The target is a four-helix bundle copper-binding protein from Verrucomicrobiota. The binder, a nanobody, meets it along a helical stretch that offers ring-shaped and nonpolar side chains beside charged ones, with neighbouring loops and lysines around the edge. No experimental measurements enter this account: every structure and outcome is a computational prediction.

Target sequence: MWPPKFSDCIEACNTARRRCERLVTTALAQPDVNVVAATIAIARDCSRIATLTTQLLERGSKYAYPLCDLCAHACEELAKACDKHADIEAFSRCGEACRKCAQECGKLAKMKKPAKR

Starting nanobody: QVQLQESGGGLVQAGGSLRLSCAASGSFSLILNMDWDRQAPGKQRELVATILLFGTIDYADSVKGRFTISRDNAKNTVYLQMNSLKPEDTAVYYCNAIDLITIDTAEEYWGQGTQVTVSS

This is the structural model for those sequences.
Amino acid sequence: MWPPKFSDCIEACNTARRRCERLVTTALAQPDVNVVAATIAIARDCSRIATLTTQLLERGSKYAYPLCDLCAHACEELAKACDKHADIEAFSRCGEACRKCAQECGKLAKMKKPAKR
Amino acid sequence: QVQLQESGGGLVQAGGSLRLSCAASGSFSLILNMDWDRQAPGKQRELVATILLFGTIDYADSVKGRFTISRDNAKNTVYLQMNSLKPEDTAVYYCNAIDLITIDTAEEYWGQGTQVTVSS
Repeated sequence: MWPPKFSDCIEACNTARRRCERLVTTALAQPDVNVVAATIAIARDCSRIATLTTQLLERGSKYAYPLCDLCAHACEELAKACDKHADIEAFSRCGEACRKCAQECGKLAKMKKPAKR
Repeated sequence: QVQLQESGGGLVQAGGSLRLSCAASGSFSLILNMDWDRQAPGKQRELVATILLFGTIDYADSVKGRFTISRDNAKNTVYLQMNSLKPEDTAVYYCNAIDLITIDTAEEYWGQGTQVTVSS
């Protein structure tokens, strides 16, 4: 039996989604948006992927597991992008949330299959 | 019903290379994991490498840096490139696939195994 604990992953995805939205708002208010434009693009993707991941987990979809795998990759990319602007609090906070999200999603996606039933 | 077809095993001298292939065919829902395991004579089966649908990869410590797993999702085929082979890599290598049916249920399939023998 391998039904994993979904609540930690769902909470991490929701936190990451909220921090992505805050990051986008903050980034659009920067004096030179061009410097952060690539990070905005990644954050918008991560927000959508994280949202879908939680919805699929909540609905009991088998597609939740590949979504967790994809979400972990997207969040890792965003965390690296956030590090380039860590002096901005919203970016630092988003990077932290994304690393936690990537960790929780990665654990769920990599869950080993138990002995055959 | 899923069938796993392995190929590429054989006899090779230490320091040599082999490439294993495993293709999944038949009726399946969603192949999430494809793994390579191995079992040497008198030893327990051990995980060698795993790869997920979108490319997350893990390796056993004993093969890191020497083995590379890859996956062609269009062909439902997994590959194991084995370089710098050592006699301790001698084993039967098995392909394993996890087919997800629902969020709570999966089916596990194993190939027949392919022998890899590394001579000194």

Numbering runs sequentially along each chain rather than following an antibody scheme. At the start, the binder's CDR1 loop lies over target K62, Y63, Y65 and P66. CDR2 reaches target P66, D69, L70, H73, A109 and K110, while CDR3 meets target F6, G60, S61 and Y65. Each variant makes one swap in the working design, the best so far, and is compared with it.

## Variant 1: L32H

The predicted effect of L32H, in CDR1, is positive. Histidine keeps leucine's contacts with target Y65 and P66 and adds a hydrogen bond to the backbone of target A109. Elsewhere, binder D35 and I98 engage target K112, by salt bridge and packing respectively, while binder F54 lets go of target D69. A compact ring that both packs and hydrogen-bonds plausibly suits this spot. H32 joins the working design.

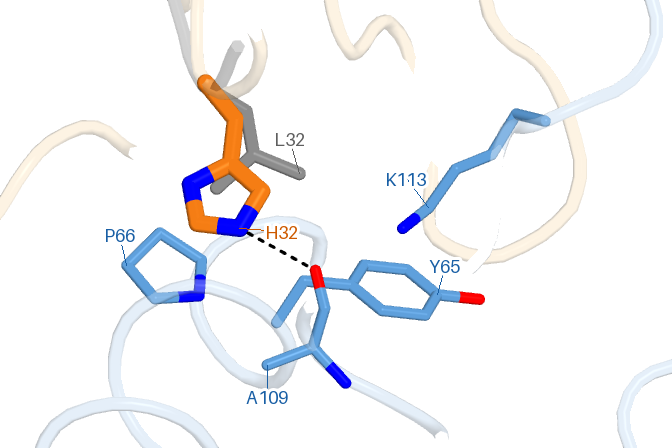
L32H beside target Y65, P66 and A109, with the old side chain gray, the new one orange and target residues blue. The close-ups each come from a single predicted structure, whose polar contacts are dashed; the text follows the consensus of the predictions, so the two can differ.

## Variant 2: I103H

With I103H in CDR3, the modelled interface deteriorates. Isoleucine nestles among target F6, L57, G60 and Y65. Histidine retains the backbone hydrogen bond to Y65 but packs only against F6 and G60, and a new contact between binder D104 and target P3 does not compensate. This largely nonpolar patch probably prefers an aliphatic side chain, and I103 stays.

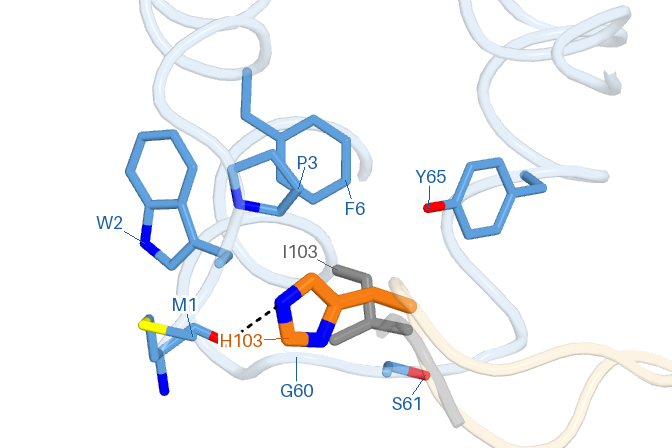
I103H with target F6, G60, S61 and Y65.

## Variant 3: L52I

L52I, in CDR2, scores below the working design. Both isomers touch target D69 and A109, and binder T56 even picks up a contact with target K110, so the contacts do not explain the loss. Leucine is kept.

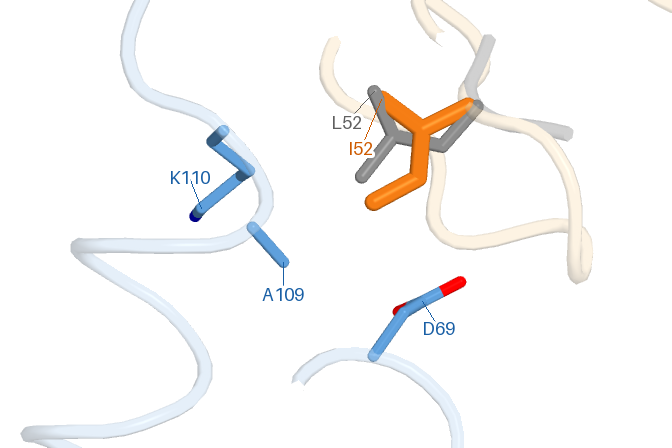
L52I near target D69, A109 and K110.

## Variant 4: H32Y

The H32Y variant is expected to be a weaker binder. Tyrosine still lies against target Y65 and P66, and it hydrogen-bonds to the backbone of target Y65 as well as A109. However, the nanobody settles differently: binder L53 and F54 gain backbone hydrogen bonds to target D69, while binder S29 and L30 lose their hold around target K62 and Y63. The longer ring may be hard to accommodate without disturbing its neighbours, and H32 remains.

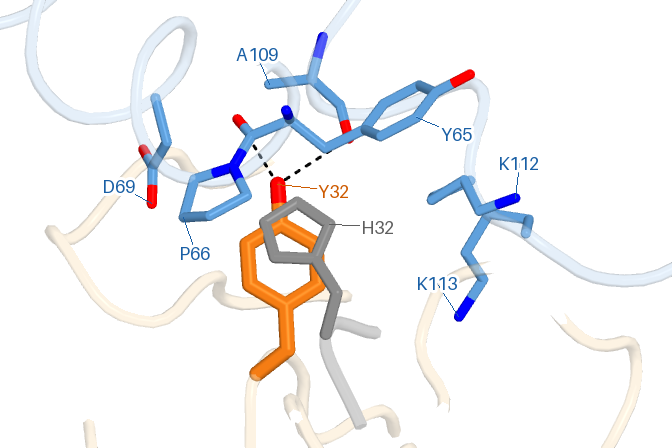
H32Y among target Y65, P66, D69 and A109.

## Variant 5: N96E

N96E, at the base of CDR3, makes the nanobody less likely to bind, by the model. Asparagine only grazes target K112, whereas glutamate forms a salt bridge with it. That lysine already pairs with binder D35, so another acid may add little. Meanwhile binder I103 loses contact with target L57, although binder F54 regains its backbone hydrogen bond to target D69. The swap is dropped.

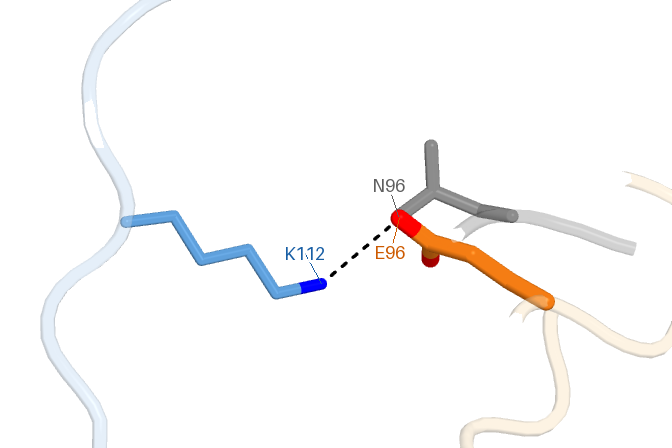
N96E next to target K112.

## Variant 6: T56Y

T56Y, in CDR2, has a strongly negative predicted effect. Threonine hydrogen-bonds to target D69 and H73. With tyrosine, the model cannot place the nanobody reliably, so there are no new contacts to interpret. A likely reason is that the large ring cannot put its hydroxyl where the short threonine does. T56 is retained.

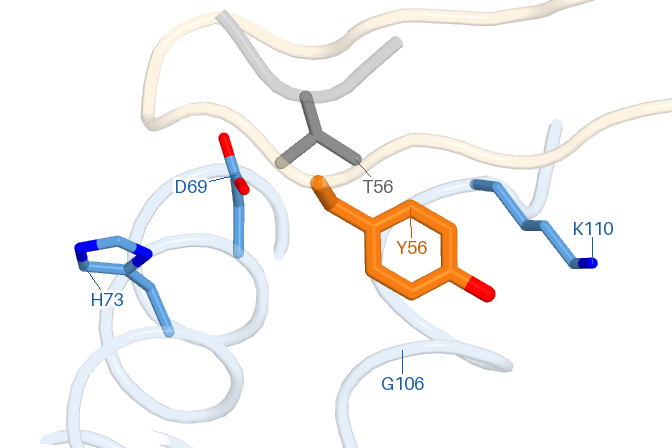
T56Y with target D69, H73 and K110.

## Variant 7: I103E

I103E scores below the working design. Glutamate gives up isoleucine's contacts with target F6, L57 and Y65, keeping only G60, and the backbone hydrogen bond moves from target Y65 to K113. Binder F54 and G55 gain backbone hydrogen bonds to target D69, but these apparently cannot make up for leaving the nonpolar patch. Isoleucine stays.

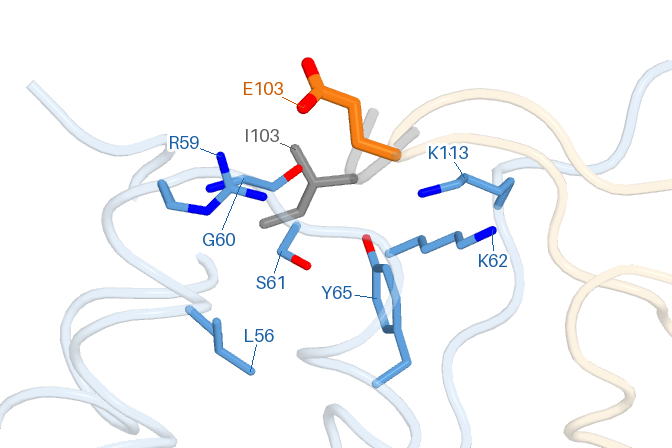
I103E near target G60, Y65 and K113.

## Variant 8: I101L

After I101L in CDR3, the modelled interface deteriorates sharply. Isoleucine only brushes target K62, while the leucine makes a backbone hydrogen bond to it. The whole binder also repositions, with the same trade as in variant 4: binder L53 and F54 bond to target D69, and binder S29 and L30 lose their contacts at target K62 and Y63. The loss probably reflects this rearrangement more than leucine's own chemistry. It is not carried forward.

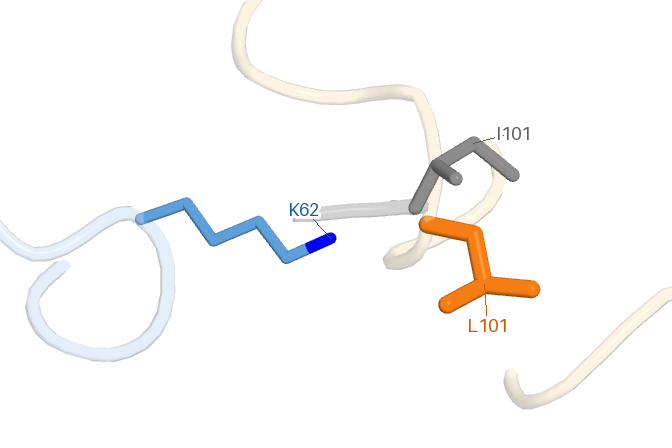
I101L beside target K62, with the old binder laid onto the new pose.

## Variant 9: L100W

L100W, also in CDR3, is expected to give a much stronger binder. Leucine touches only target Y65. Tryptophan keeps that contact and extends across target K112, K113 and P114, while binder N33 gains a hydrogen bond to the backbone of target M111. The broad indole ring seems well suited to bridging the helix and this loop, where proline and the lysines' carbon chains offer nonpolar surface. W100 enters the working design.

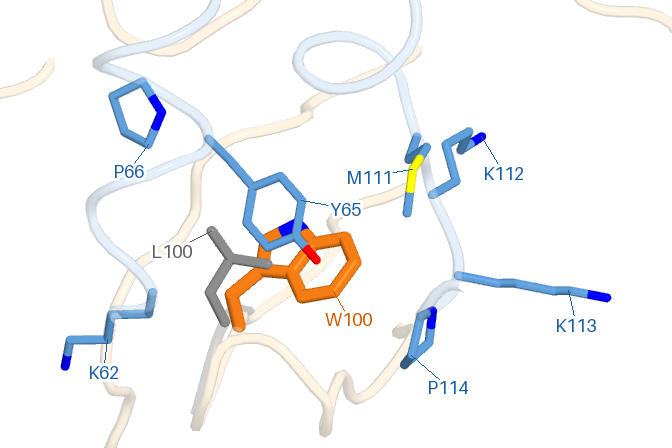
L100W with target Y65, M111, K112, K113 and P114.

## Variant 10: I103E

Repeated with W100 in place, I103E has a negative predicted effect. This time glutamate keeps the contacts with target F6, G60 and Y65, and adds a salt bridge to target K5 and a hydrogen bond to the G60 backbone. It still misses target L57, as does every replacement tried here. Nonpolar coverage appears to matter more than added polar bonds, so I103 remains.

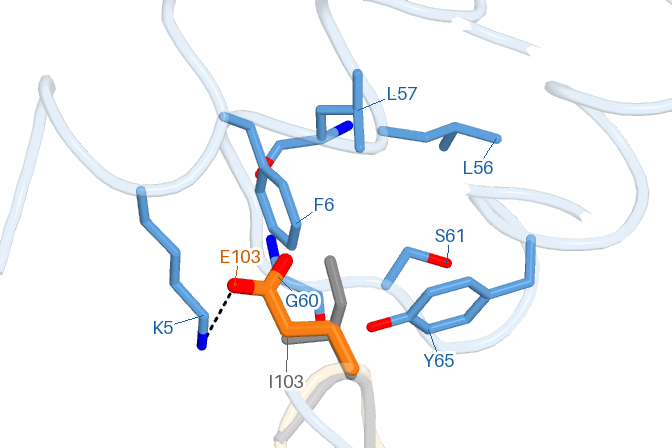
I103E among target K5, F6, L57, G60 and Y65.

## Variant 11: T102H

T102H, in CDR3, leaves the modelled interface about as good as before. Threonine scarcely reaches target K62. Histidine rests against target G60 and hydrogen-bonds to its backbone, as does the backbone of binder I103, but binder D104 loses a salt bridge to target K5. The gains and the loss may cancel, and threonine is kept.

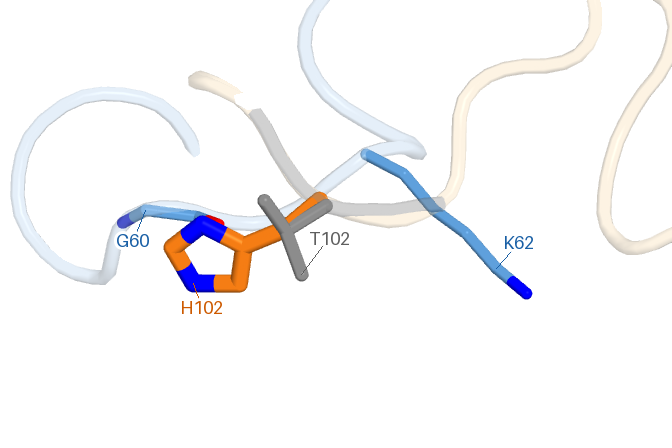
T102H beside target G60 and K62.

## Variant 12: I101L

In the W100 background, I101L scores level with the working design. Either side chain only skims target K62, and the loss of binder D104's salt bridge to target K5 has no evident cost. The repositioning seen in variant 8 does not recur, perhaps because W100 steadies the binder. The working design is unchanged.

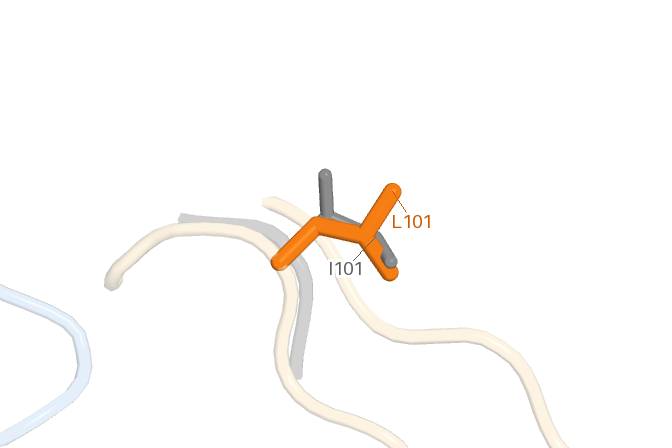
I101L, with no target residue close enough to be drawn.

## Variant 13: H32Y

Made alongside W100, H32Y leaves the nanobody far less likely to bind, by the model. Tyrosine touches target Y65, P66 and A109 but lacks histidine's hydrogen bond to the A109 backbone, and binder L53 slips off target P66. Variant 4 keeps an A109 hydrogen bond and also loses, so ring size is the more consistent explanation. H32 stays.

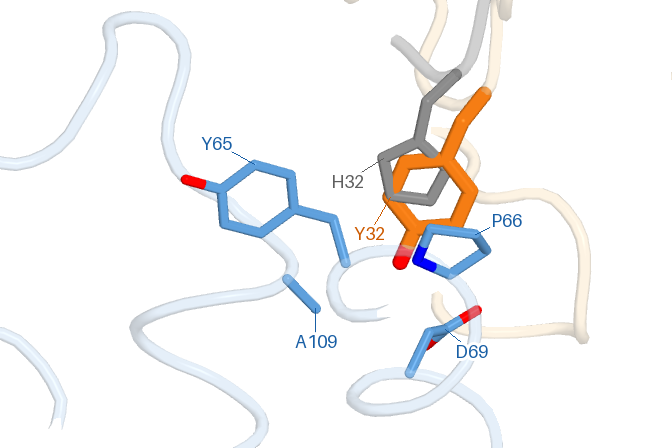
H32Y with target Y65, P66, D69 and A109.

## Variant 14: F54L

F54L, in CDR2, scores above the working design. Phenylalanine now touches only target P66, whereas leucine reaches both P66 and L70. These residues lie one helical turn apart, and a smaller, branched side chain may settle between them more easily than a flat ring. L54 is carried forward.

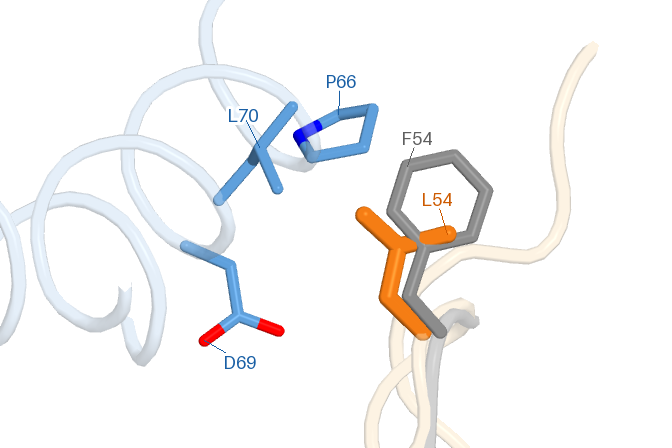
F54L against target P66, D69 and L70.

## Variant 15: W100Y

W100Y is expected to be a weaker binder. Tyrosine holds on to target Y65 and hydrogen-bonds to the backbone of target M111, but loses tryptophan's contacts with target K112, K113 and P114. Like leucine, it seems too small to cover both helix and loop. Tryptophan is retained.

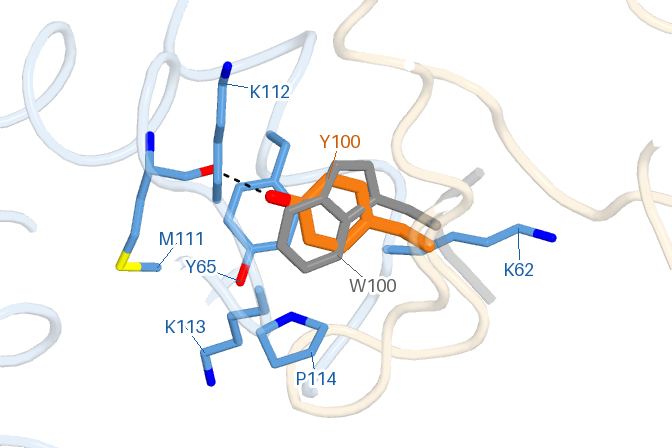
W100Y near target Y65, M111, K112, K113 and P114.

## Variant 16: I101E

The predicted effect of I101E is neutral. Glutamate, like isoleucine, stays at the fringe of target K62 and forms no salt bridge with it. An opposite charge nearby seems to bring little unless the groups actually meet. I101 stays.

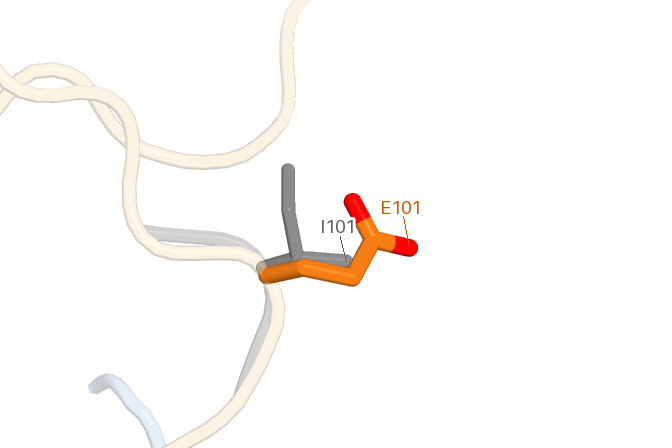
I101E, with no target residue within drawing range.

## Variant 17: T105L

T105L, in CDR3, scores about the same as the working design. Both side chains make only glancing contact with target P114, so the added nonpolar bulk probably has little to rest against. The swap is not adopted.

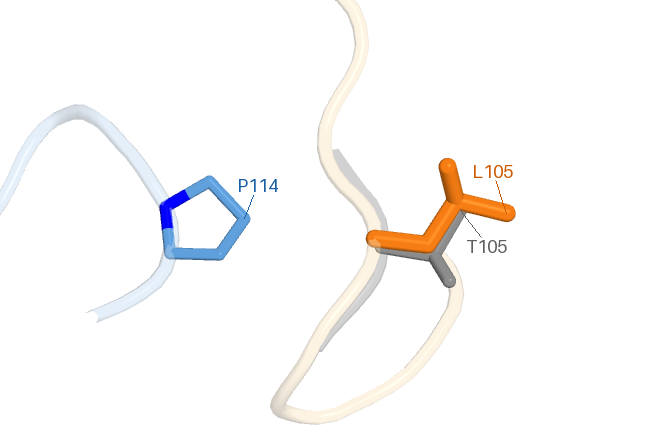
T105L beside target P114.

## What the target asks of a binder

The best design is variant 14, which carries L32H, L100W and F54L. It scores far above the starting nanobody, and its interface is predicted with confidence.

Final nanobody: QVQLQESGGGLVQAGGSLRLSCAASGSFSLIHNMDWDRQAPGKQRELVATILLLGTIDYADSVKGRFTISRDNAKNTVYLQMNSLKPEDTAVYYCNAIDWITIDTAEEYWGQGTQVTVSS

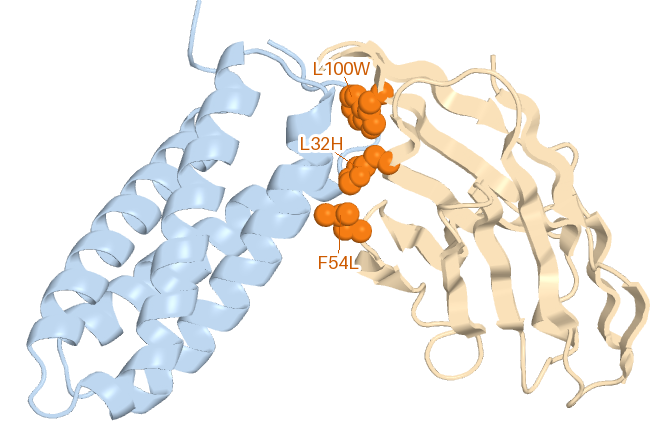
The whole final complex, with the target pale blue, the binder pale orange and side chains that differ from the start shown as orange spheres.

The predictions favor a binder that covers target Y65 and P66 and reaches the surfaces on either side. In CDR3, that means tryptophan at 100, spanning from target Y65 to the K112–P114 loop, and isoleucine at 103, reaching target F6 and L57. In CDR1, histidine at 32 combines compact packing with a hydrogen bond to the target's A109 backbone. In CDR2, the model prefers leucine at 52 and 54, and the small hydroxyl-bearing threonine at 56 for target D69 and H73. Binder S29 and L30 hold the edge at target K62, while binder D35 and D58 pair with target K112 and K110, though none of these binder positions is swapped directly.

The predictions disfavor tyrosine at binder positions 32, 56 and 100, polar or charged replacements at 103, an extra acid at 96, and arrangements that pull CDR1 away from target K62 and Y63. Once W100 is present, the swaps tried at 101, 102 and 105 make little difference. On this modelled surface, side chains that fit and cover nonpolar patches are favored over those that merely add a hydrogen bond or salt bridge.